# Mutating a minibinder against a PadR family regulator

A phenylalanine on a helix marked the chosen site on the PadR family transcriptional regulator from Brevundimonas nasdae. It shared that surface with a tyrosine, several basic side chains and a histidine-bearing loop.

Target sequence: MTNPPSGVTELEGAVLSEIHHRHNRTAFKVRRAFQTSPSIEWSGSAGSVYPAIKRLTEAGLIVSTPITTGHKGSHLTLSSEGVAALEAWICDPVRATSVGVDPFRLRASLWATLDPAVRADALRRLKQTVGADLQRLNEAIDDMDPIEQGRSQWSIQLQTMRLRWLNDQDEEI

Starting minibinder, 68 residues: MSPIEQAFALFLEHKSKAPPEEQKILDILYDQFEKEVGDSLRKGFVSVNDFFGGFLMYYDENKDKLYQ

Predicted starting complex, target first:
């Protein structure tokens, strides 16, 4: 019930940008965009999209207009308040630059606490997983719109940094 | 009638008007869509209108895949 700082949550900001910037103007299309995200956190959040759209509509940030009388869903657009909230979310320097939970950061120092054989196997699997993710991102990026391409380039840089860090750990015997 | 029952009634009406060659595909894709999205409908996070509209878009995206 309480309003989040700066007006919207990260999920809600992402939903608003899908509608406004990527023109995903039905609830189905917005949810689909999350389902196909290369981020497992965002694809795993697809089930939260409908509740988020409902909250944003009830808050007056999304305007929902029935498409037809034939039960074909609703068109979604942002109200002027929704556009303002989206812009504030985009421009929030504290939230935009947050270190975040980052599951790699949380675990990185802990891999060194494992028995040597367990650690070696874990690092090998981690490198394989990051490498597979990089391959998938590189294969998909040319088919994305410019906004998703920019997001995916950030992901490629992140995974490249993670892989470099993992390779450096092999040299620290 | 529950939202799930309302949506199914809309589905049956839609299927009855569809060409016979599409009806098996409609059944398959509705079952898949309901398994994925039905919980949101039951919990009231999506309306019957938006649920069924979403199904129609899901059908259009996936129907040609089942002709293979």
């Amino acid at each position: 019930m309480t309003n989040p700082p700066s007006g919207v949550t990260e999920l809600e900001g992402a939903v608003l940008s899908e509608i406004h910037h990527r023109h995903n103007r039905t609830a189905f299309k917005v949810r689909r965009a999350f389902q196909t995200s290369p981020s497992i956190e965002w694809s795993g959040s697809a089930g939260s999209v409908y509740p988020a759209i409902k909250r944003l509509t009830e808050a007056g940030l999304i305007v929902s207009t029935p498409i037809t009388t034939g039960h074909k869903g609703s068109h979604l657009t942002l109200s002027s308040e929704g556009v303002a909230a989206l812009e504030a979310w985009i421009c929030d320097p504290v939230r935009a630059t947050s270190v975040g939970v980052d599951p790699f950061r949380l675990r990185a120092s802990l891999w060194a606490t494992l028995d040597p054989a367990v650690r070696a196997d874990a690092l090998r699997r981690l490198k394989q997983t990051v490498g597979a993710d990089l391959q998938r991102l590189n294969e998909a990026i040319d088919d994305m719109d410019p906004i998703e391409q920019g997001r995916s380039q950030w992901s490629i840089q992140l995974q490249t940094m993670r892989l470099r860090w993992l390779n450096d750990q092999d040299e620290e015997i | 009638m529950s939202p799930i029952e309302q949506a199914f009634a809309l589905f049956l009406e839609h299927k009855s008007k569809a060409p016979p060659e599409e009806q098996k595909i409609l059944d398959i894709l509705y079952d898949q869509f309901e398994k994925e999205v039905g919980d949101s409908l039951r919990k009231g996070f999506v309306s019957v209108n938006d649920f069924f509209g979403g199904f129609l878009m899901y059908y259009d995206e996936n129907k040609d895949k089942l002709y293979q």

Nothing was measured experimentally, so all structures and binding effects here are computational predictions. A script chose the binder mutations and applied them to the best design so far, called the current lead.

## The third helix and its neighbors

Design 1 changed aspartate 50 to histidine, phenylalanine 52 to glutamine, glycine 54 to isoleucine and methionine 57 to serine, and was predicted to bind far worse than the starting design. Binder Asp50 had hydrogen-bonded to target Ser74, Phe52 had rested against target His71, and Met57 had covered target Thr26 and Phe28. The variant could not be placed reliably, so no single loss could be blamed.

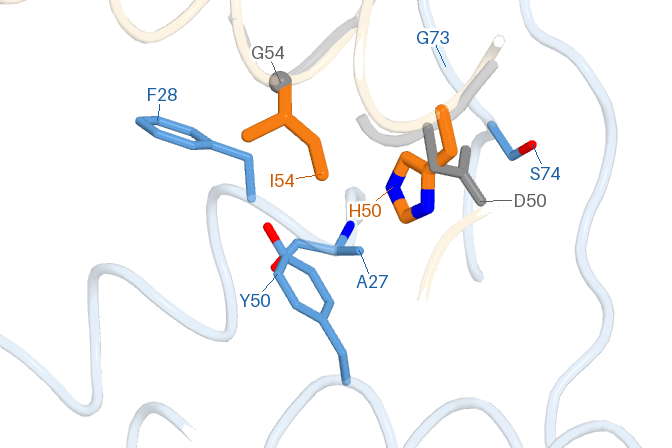
Aspartate 50 to histidine and glycine 54 to isoleucine, overlaid on the earlier pose near target Phe28, Tyr50 and Ser74, with old side chains gray, new ones orange and target residues blue. Only one of the repeated predictions is pictured each time, with dashes for its possible hydrogen bonds; the text follows the consensus of the predictions, so the two can differ.

Design 2, with valine 46 to leucine, aspartate 50 to tyrosine, glycine 54 to aspartate and tyrosine 58 to proline, was logged as far worse than the current lead in predicted binding. Binder Val46 and Tyr58 had leaned on target Tyr50 and Phe28, respectively. No trustworthy pose emerged. Proline may have disrupted the third helix, though its effect was not isolated.

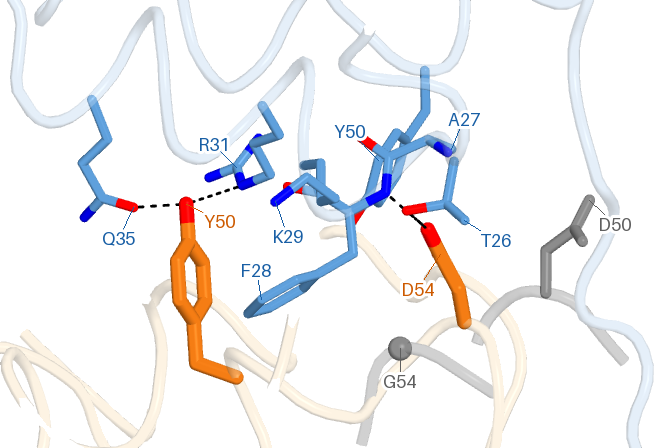
Glycine 54 to aspartate and aspartate 50 to tyrosine, with target Thr26, Phe28 and Tyr50.

In design 3, modelled binding after glutamate 36 to lysine, valine 46 to glutamine, asparagine 49 to leucine and phenylalanine 52 to valine was far worse than the current lead's. Binder Glu36 had formed a salt bridge with target Arg31, and Asn49 had hydrogen-bonded to the backbone of target Lys72 and Gly73. Charge repulsion and lost hydrogen bonds were plausible causes, but there was no dependable pose to check.

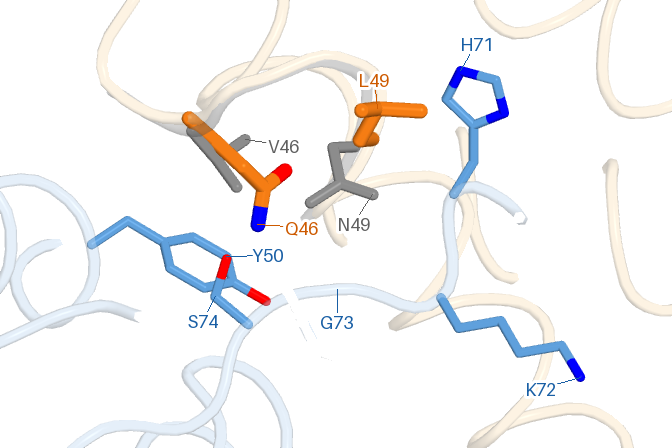
Asparagine 49 to leucine and valine 46 to glutamine, overlaid on the earlier pose near target Tyr50 and His71 through Ser74.

The takeaway for design 4, methionine 57 to glutamate, was that predicted binding improved. Binder Glu57 kept methionine's packing against target Thr26 and Phe28, while adding a hydrogen bond to that threonine and a salt bridge to target Lys29. A carboxylate on a flexible stem seemed to suit this polar rim. Elsewhere, binder Ser40 gained a hydrogen bond to the backbone of target Ala46. This became the current lead.

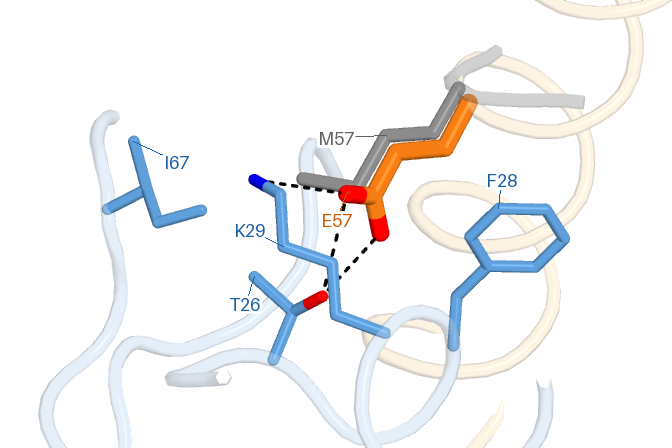
Methionine 57 to glutamate, with target Thr26, Phe28 and Lys29.

## The connecting loop and the aromatic surface

Given phenylalanine 45 to aspartate and phenylalanine 52 to isoleucine in design 5, expected binding was about unaltered. Binder Asp45 still lay against target Tyr50 and Pro51 and added a salt bridge to target Lys54, which also bonded to the backbone of binder Gly44. Ile52 gave up the contact with target His71. Gains and losses may have cancelled, and neither mutation was kept.

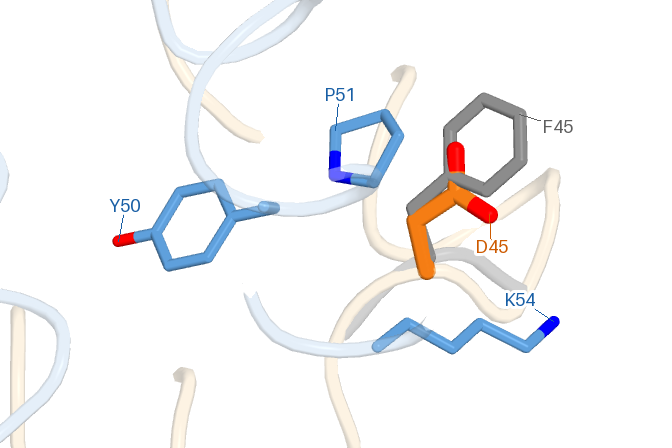
Phenylalanine 45 to aspartate, with target Tyr50, Pro51 and Lys54.

Design 6 combined serine 40 to asparagine, valine 46 to isoleucine, asparagine 49 to glutamate and glycine 53 to serine, and was predicted to bind worse. Binder Asn49 had hydrogen-bonded along target Lys72, Gly73 and Ser74, whereas Glu49 only grazed that stretch. This loss perhaps outweighed Ser53's new bond to the target Lys72 backbone and the packing of Asn40 and Ile46 against target Tyr50.

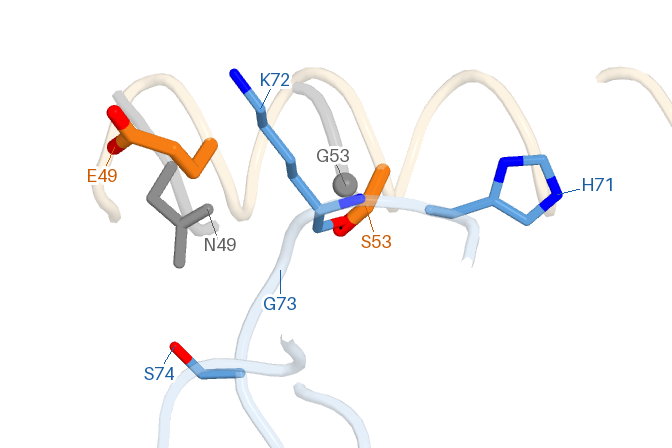
Asparagine 49 to glutamate and glycine 53 to serine, with target His71 through Ser74.

Design 7, glutamate 57 to aspartate, was logged as worse than the current lead in computed binding. Binder Asp57 still met target Phe28 but lost target Thr26 and Lys29, and binder Ser40 lost its hydrogen bond. Since the charge was unchanged, the shorter reach was the likely cause.

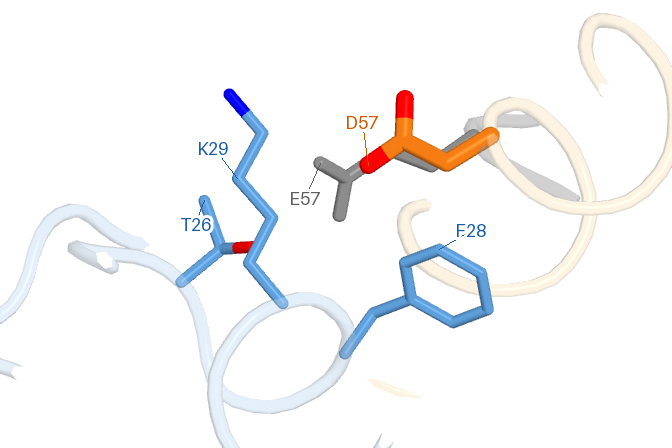
Glutamate 57 to aspartate, with target Thr26, Phe28 and Lys29.

In design 8, predicted binding after valine 46 to phenylalanine and glycine 54 to tryptophan was worse than the current lead's. Binder Phe46 stayed against target Tyr50. Where Gly54 had only brushed target Phe28, Trp54 spread across target Thr26, Ala27, Phe28 and Tyr50. However, binder Val37 shifted from that tyrosine to the phenylalanine, and Glu36 lost its packing with target Arg31 and its bond to target Gln35. The added bulk may have displaced the second helix.

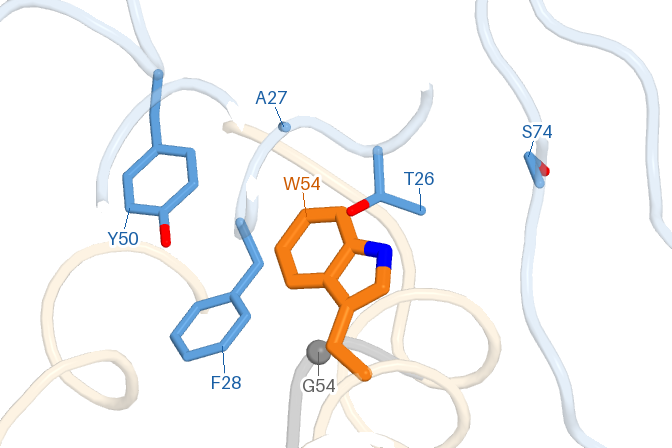
Glycine 54 to tryptophan, with target Thr26, Ala27, Phe28 and Tyr50.

For design 9, serine 40 to histidine and tyrosine 58 to phenylalanine, the takeaway was improved predicted binding. Binder His40 traded serine's backbone bond at target Ala46 for one at Gly47 and nestled against target Gly47, Tyr50 and Pro51. Phe58 met target Phe28 as tyrosine had. The contacts pointed toward histidine, although neither mutation was tested alone. Both entered the current lead.

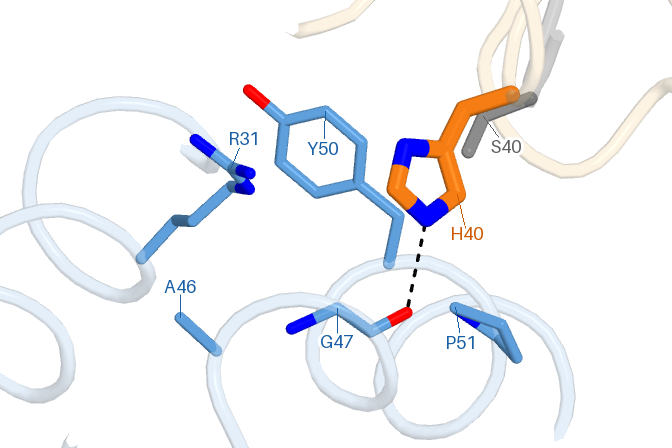
Serine 40 to histidine, with target Ala46, Gly47, Tyr50 and Pro51.

Given phenylalanine 45 to tyrosine in design 10, binding was expected to stay about the same. Either ring sat against target Tyr50 and Pro51, and the added hydroxyl found no partner. The current lead kept Phe45.

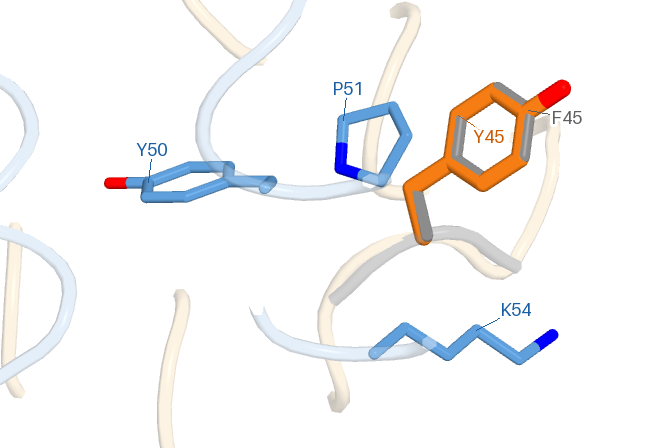
Phenylalanine 45 to tyrosine, with target Tyr50, Pro51 and Lys54.

## The polar rim

Design 11 carried glutamate 36 to alanine, glycine 54 to alanine, glutamate 57 to glutamine and phenylalanine 58 to tryptophan, and was predicted to bind far worse. It removed the charges that had paired with target Arg31 and Lys29 and enlarged two residues beside target Phe28. Either change could have hurt, but no reliable complex was obtained.

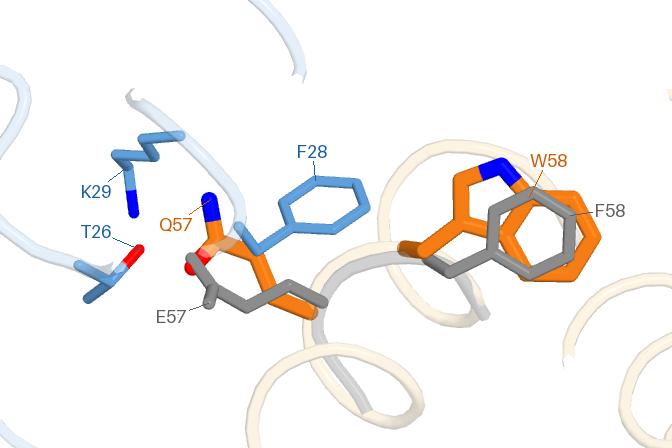
Glutamate 57 to glutamine and phenylalanine 58 to tryptophan, overlaid on the earlier pose near target Thr26, Phe28 and Lys29.

Design 12, with leucine 10 to aspartate, phenylalanine 45 to glutamate, valine 46 to isoleucine and phenylalanine 52 to asparagine, was logged as better than the current lead in predicted binding. Binder Asp10 and Asn52 only skimmed target His71, where their predecessors had packed. Glu45 kept target Pro51 but left target Tyr50, which Ile46 still touched.

Binder Gly44 regained its backbone bond to target Lys54, while His40 lost its hydrogen bond and its contact with target Pro51, and Glu57 lost its salt bridge. These contacts did not readily explain the gain, though extra negative charge may have suited the basic site. All four mutations were carried forward.

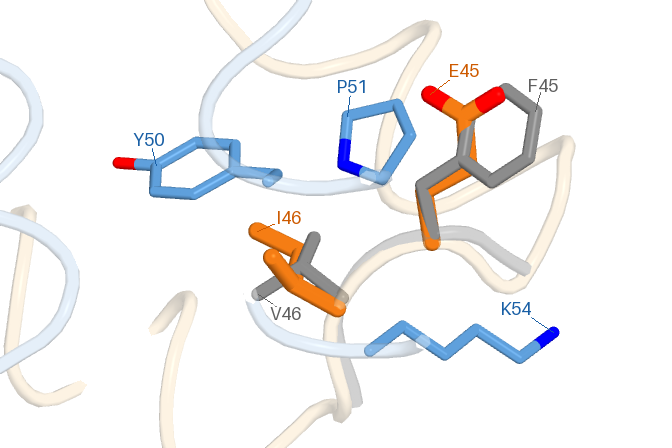
Phenylalanine 45 to glutamate and valine 46 to isoleucine, with target Tyr50, Pro51 and Lys54.

In design 13, computed binding after glutamate 36 to glutamine and glutamate 57 to aspartate was worse than the current lead's. Binder Gln36 hardly reached target Arg31 and Gln35, giving up the salt bridge and hydrogen bond. Asp57 hydrogen-bonded to target Thr26 and His71 but no longer packed against the threonine. Binder Asn49 also lost its bond to target Ser74.

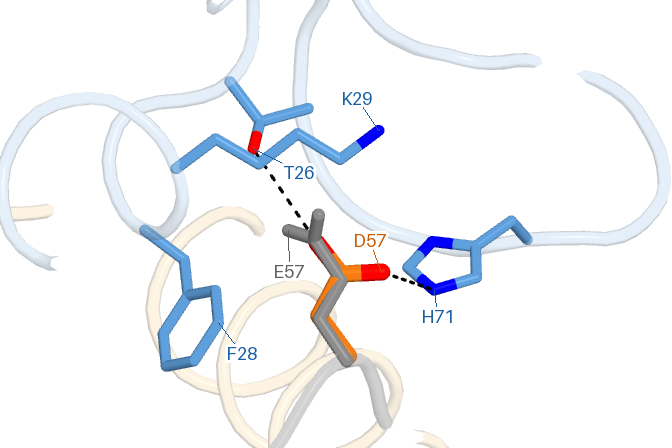
Glutamate 57 to aspartate, with target Thr26, Phe28, Lys29 and His71.

The takeaway for design 14, glutamate 36 to glutamine alone, was that predicted binding held about steady. Contacts with target Arg31 and Gln35 faded again, while binder Glu57 recovered its salt bridge to target Lys29, perhaps in compensation. This implicated Asp57 in the previous decline, plausibly through the packing against target Thr26 that both Asp57 designs lacked. The current lead was unchanged.

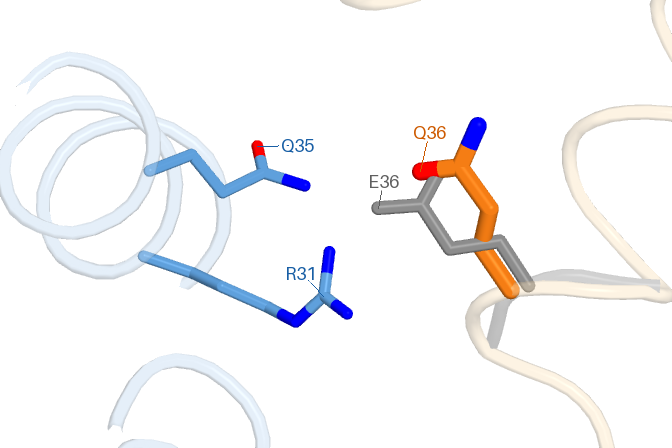
Glutamate 36 to glutamine, with target Arg31 and Gln35.

## Around target Phe28 and His71

Given histidine 14 to phenylalanine, phenylalanine 33 to methionine, glycine 54 to arginine and glutamate 61 to aspartate in design 15, expected binding was greatly diminished. Binder His14 had made no lasting contact, but Phe33 and Glu61 had both touched target Phe28, with Glu61 also pairing with target Arg32. Without a credible pose, crowding by Arg54 and weakening of those contacts remained guesses.

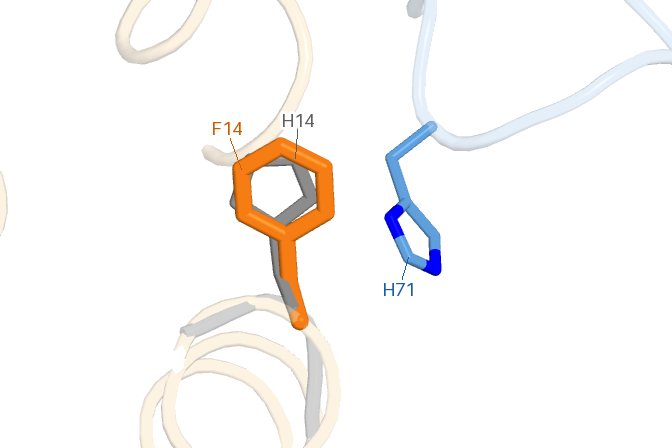
Histidine 14 to phenylalanine, overlaid on the earlier pose near target His71.

Design 16 introduced aspartate 10 to leucine, phenylalanine 33 to leucine, glutamate 36 to glutamine and glycine 53 to proline, and was predicted to bind far worse. Its placement was uncertain. Binder Leu10 and Gln36 had been tolerated before, so suspicion fell on losing Phe33's ring beside target Phe28, or on putting proline into the helix where Gly53 had skirted target His71 through Gly73.

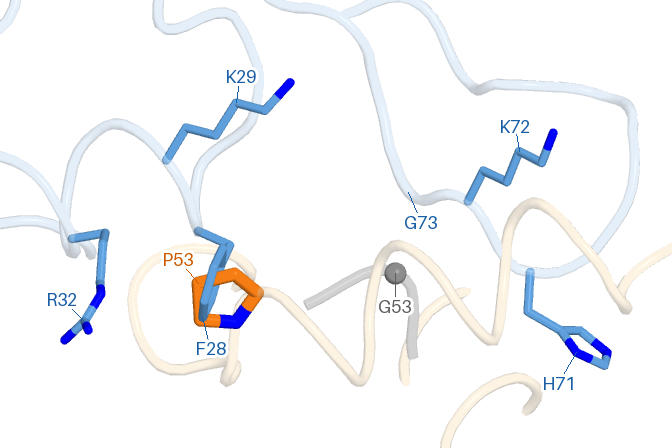
Glycine 53 to proline, overlaid on the earlier pose near target Phe28 and His71 through Gly73.

## The whole interface

Design 12 was the best overall, with a confidently modelled interface and far better predicted binding than the start. It carried Glu57 from design 4, His40 and Phe58 from design 9, and its own Asp10, Glu45, Ile46 and Asn52.

Final sequence: MSPIEQAFADFLEHKSKAPPEEQKILDILYDQFEKEVGDHLRKGEISVNDFNGGFLEFYDENKDKLYQ

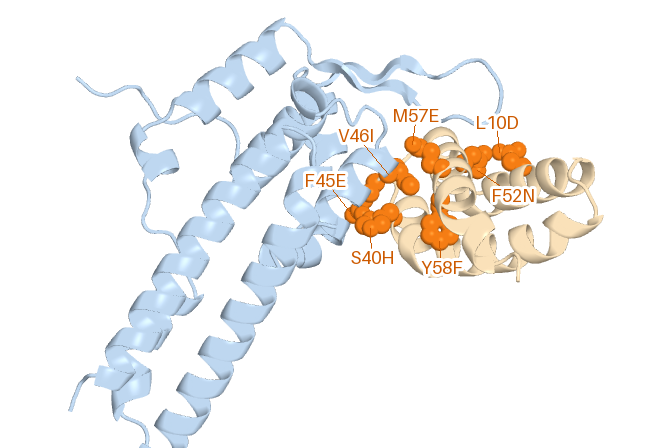
The final complex, with the target pale blue, the binder pale orange and side chains that differ from the start as orange spheres.

The predictions favored a binder that covered both target aromatics, with Phe33 and Phe58 against target Phe28, and Val37, His40 and Ile46 against target Tyr50. Glutamate at binder position 57 was the best-isolated preference, beating methionine and aspartate, apparently by combining packing with hydrogen bonding at target Thr26. Short polar side chains, Asn49 and Asp50, held target Gly73 and Ser74, while the Gly44 backbone met target Lys54. Glu61 and Glu36 paired with target Arg32 and Arg31, although position 36 tolerated glutamine. Position 45 accepted aromatic or acidic residues, and hydrophobic cover of target His71 appeared dispensable.

The predictions disfavored shortening binder Glu57. They also went against every design that replaced binder Phe33, Asn49, Asp50, Gly53 or Gly54, or put proline in the third helix, though those changes always came with other mutations.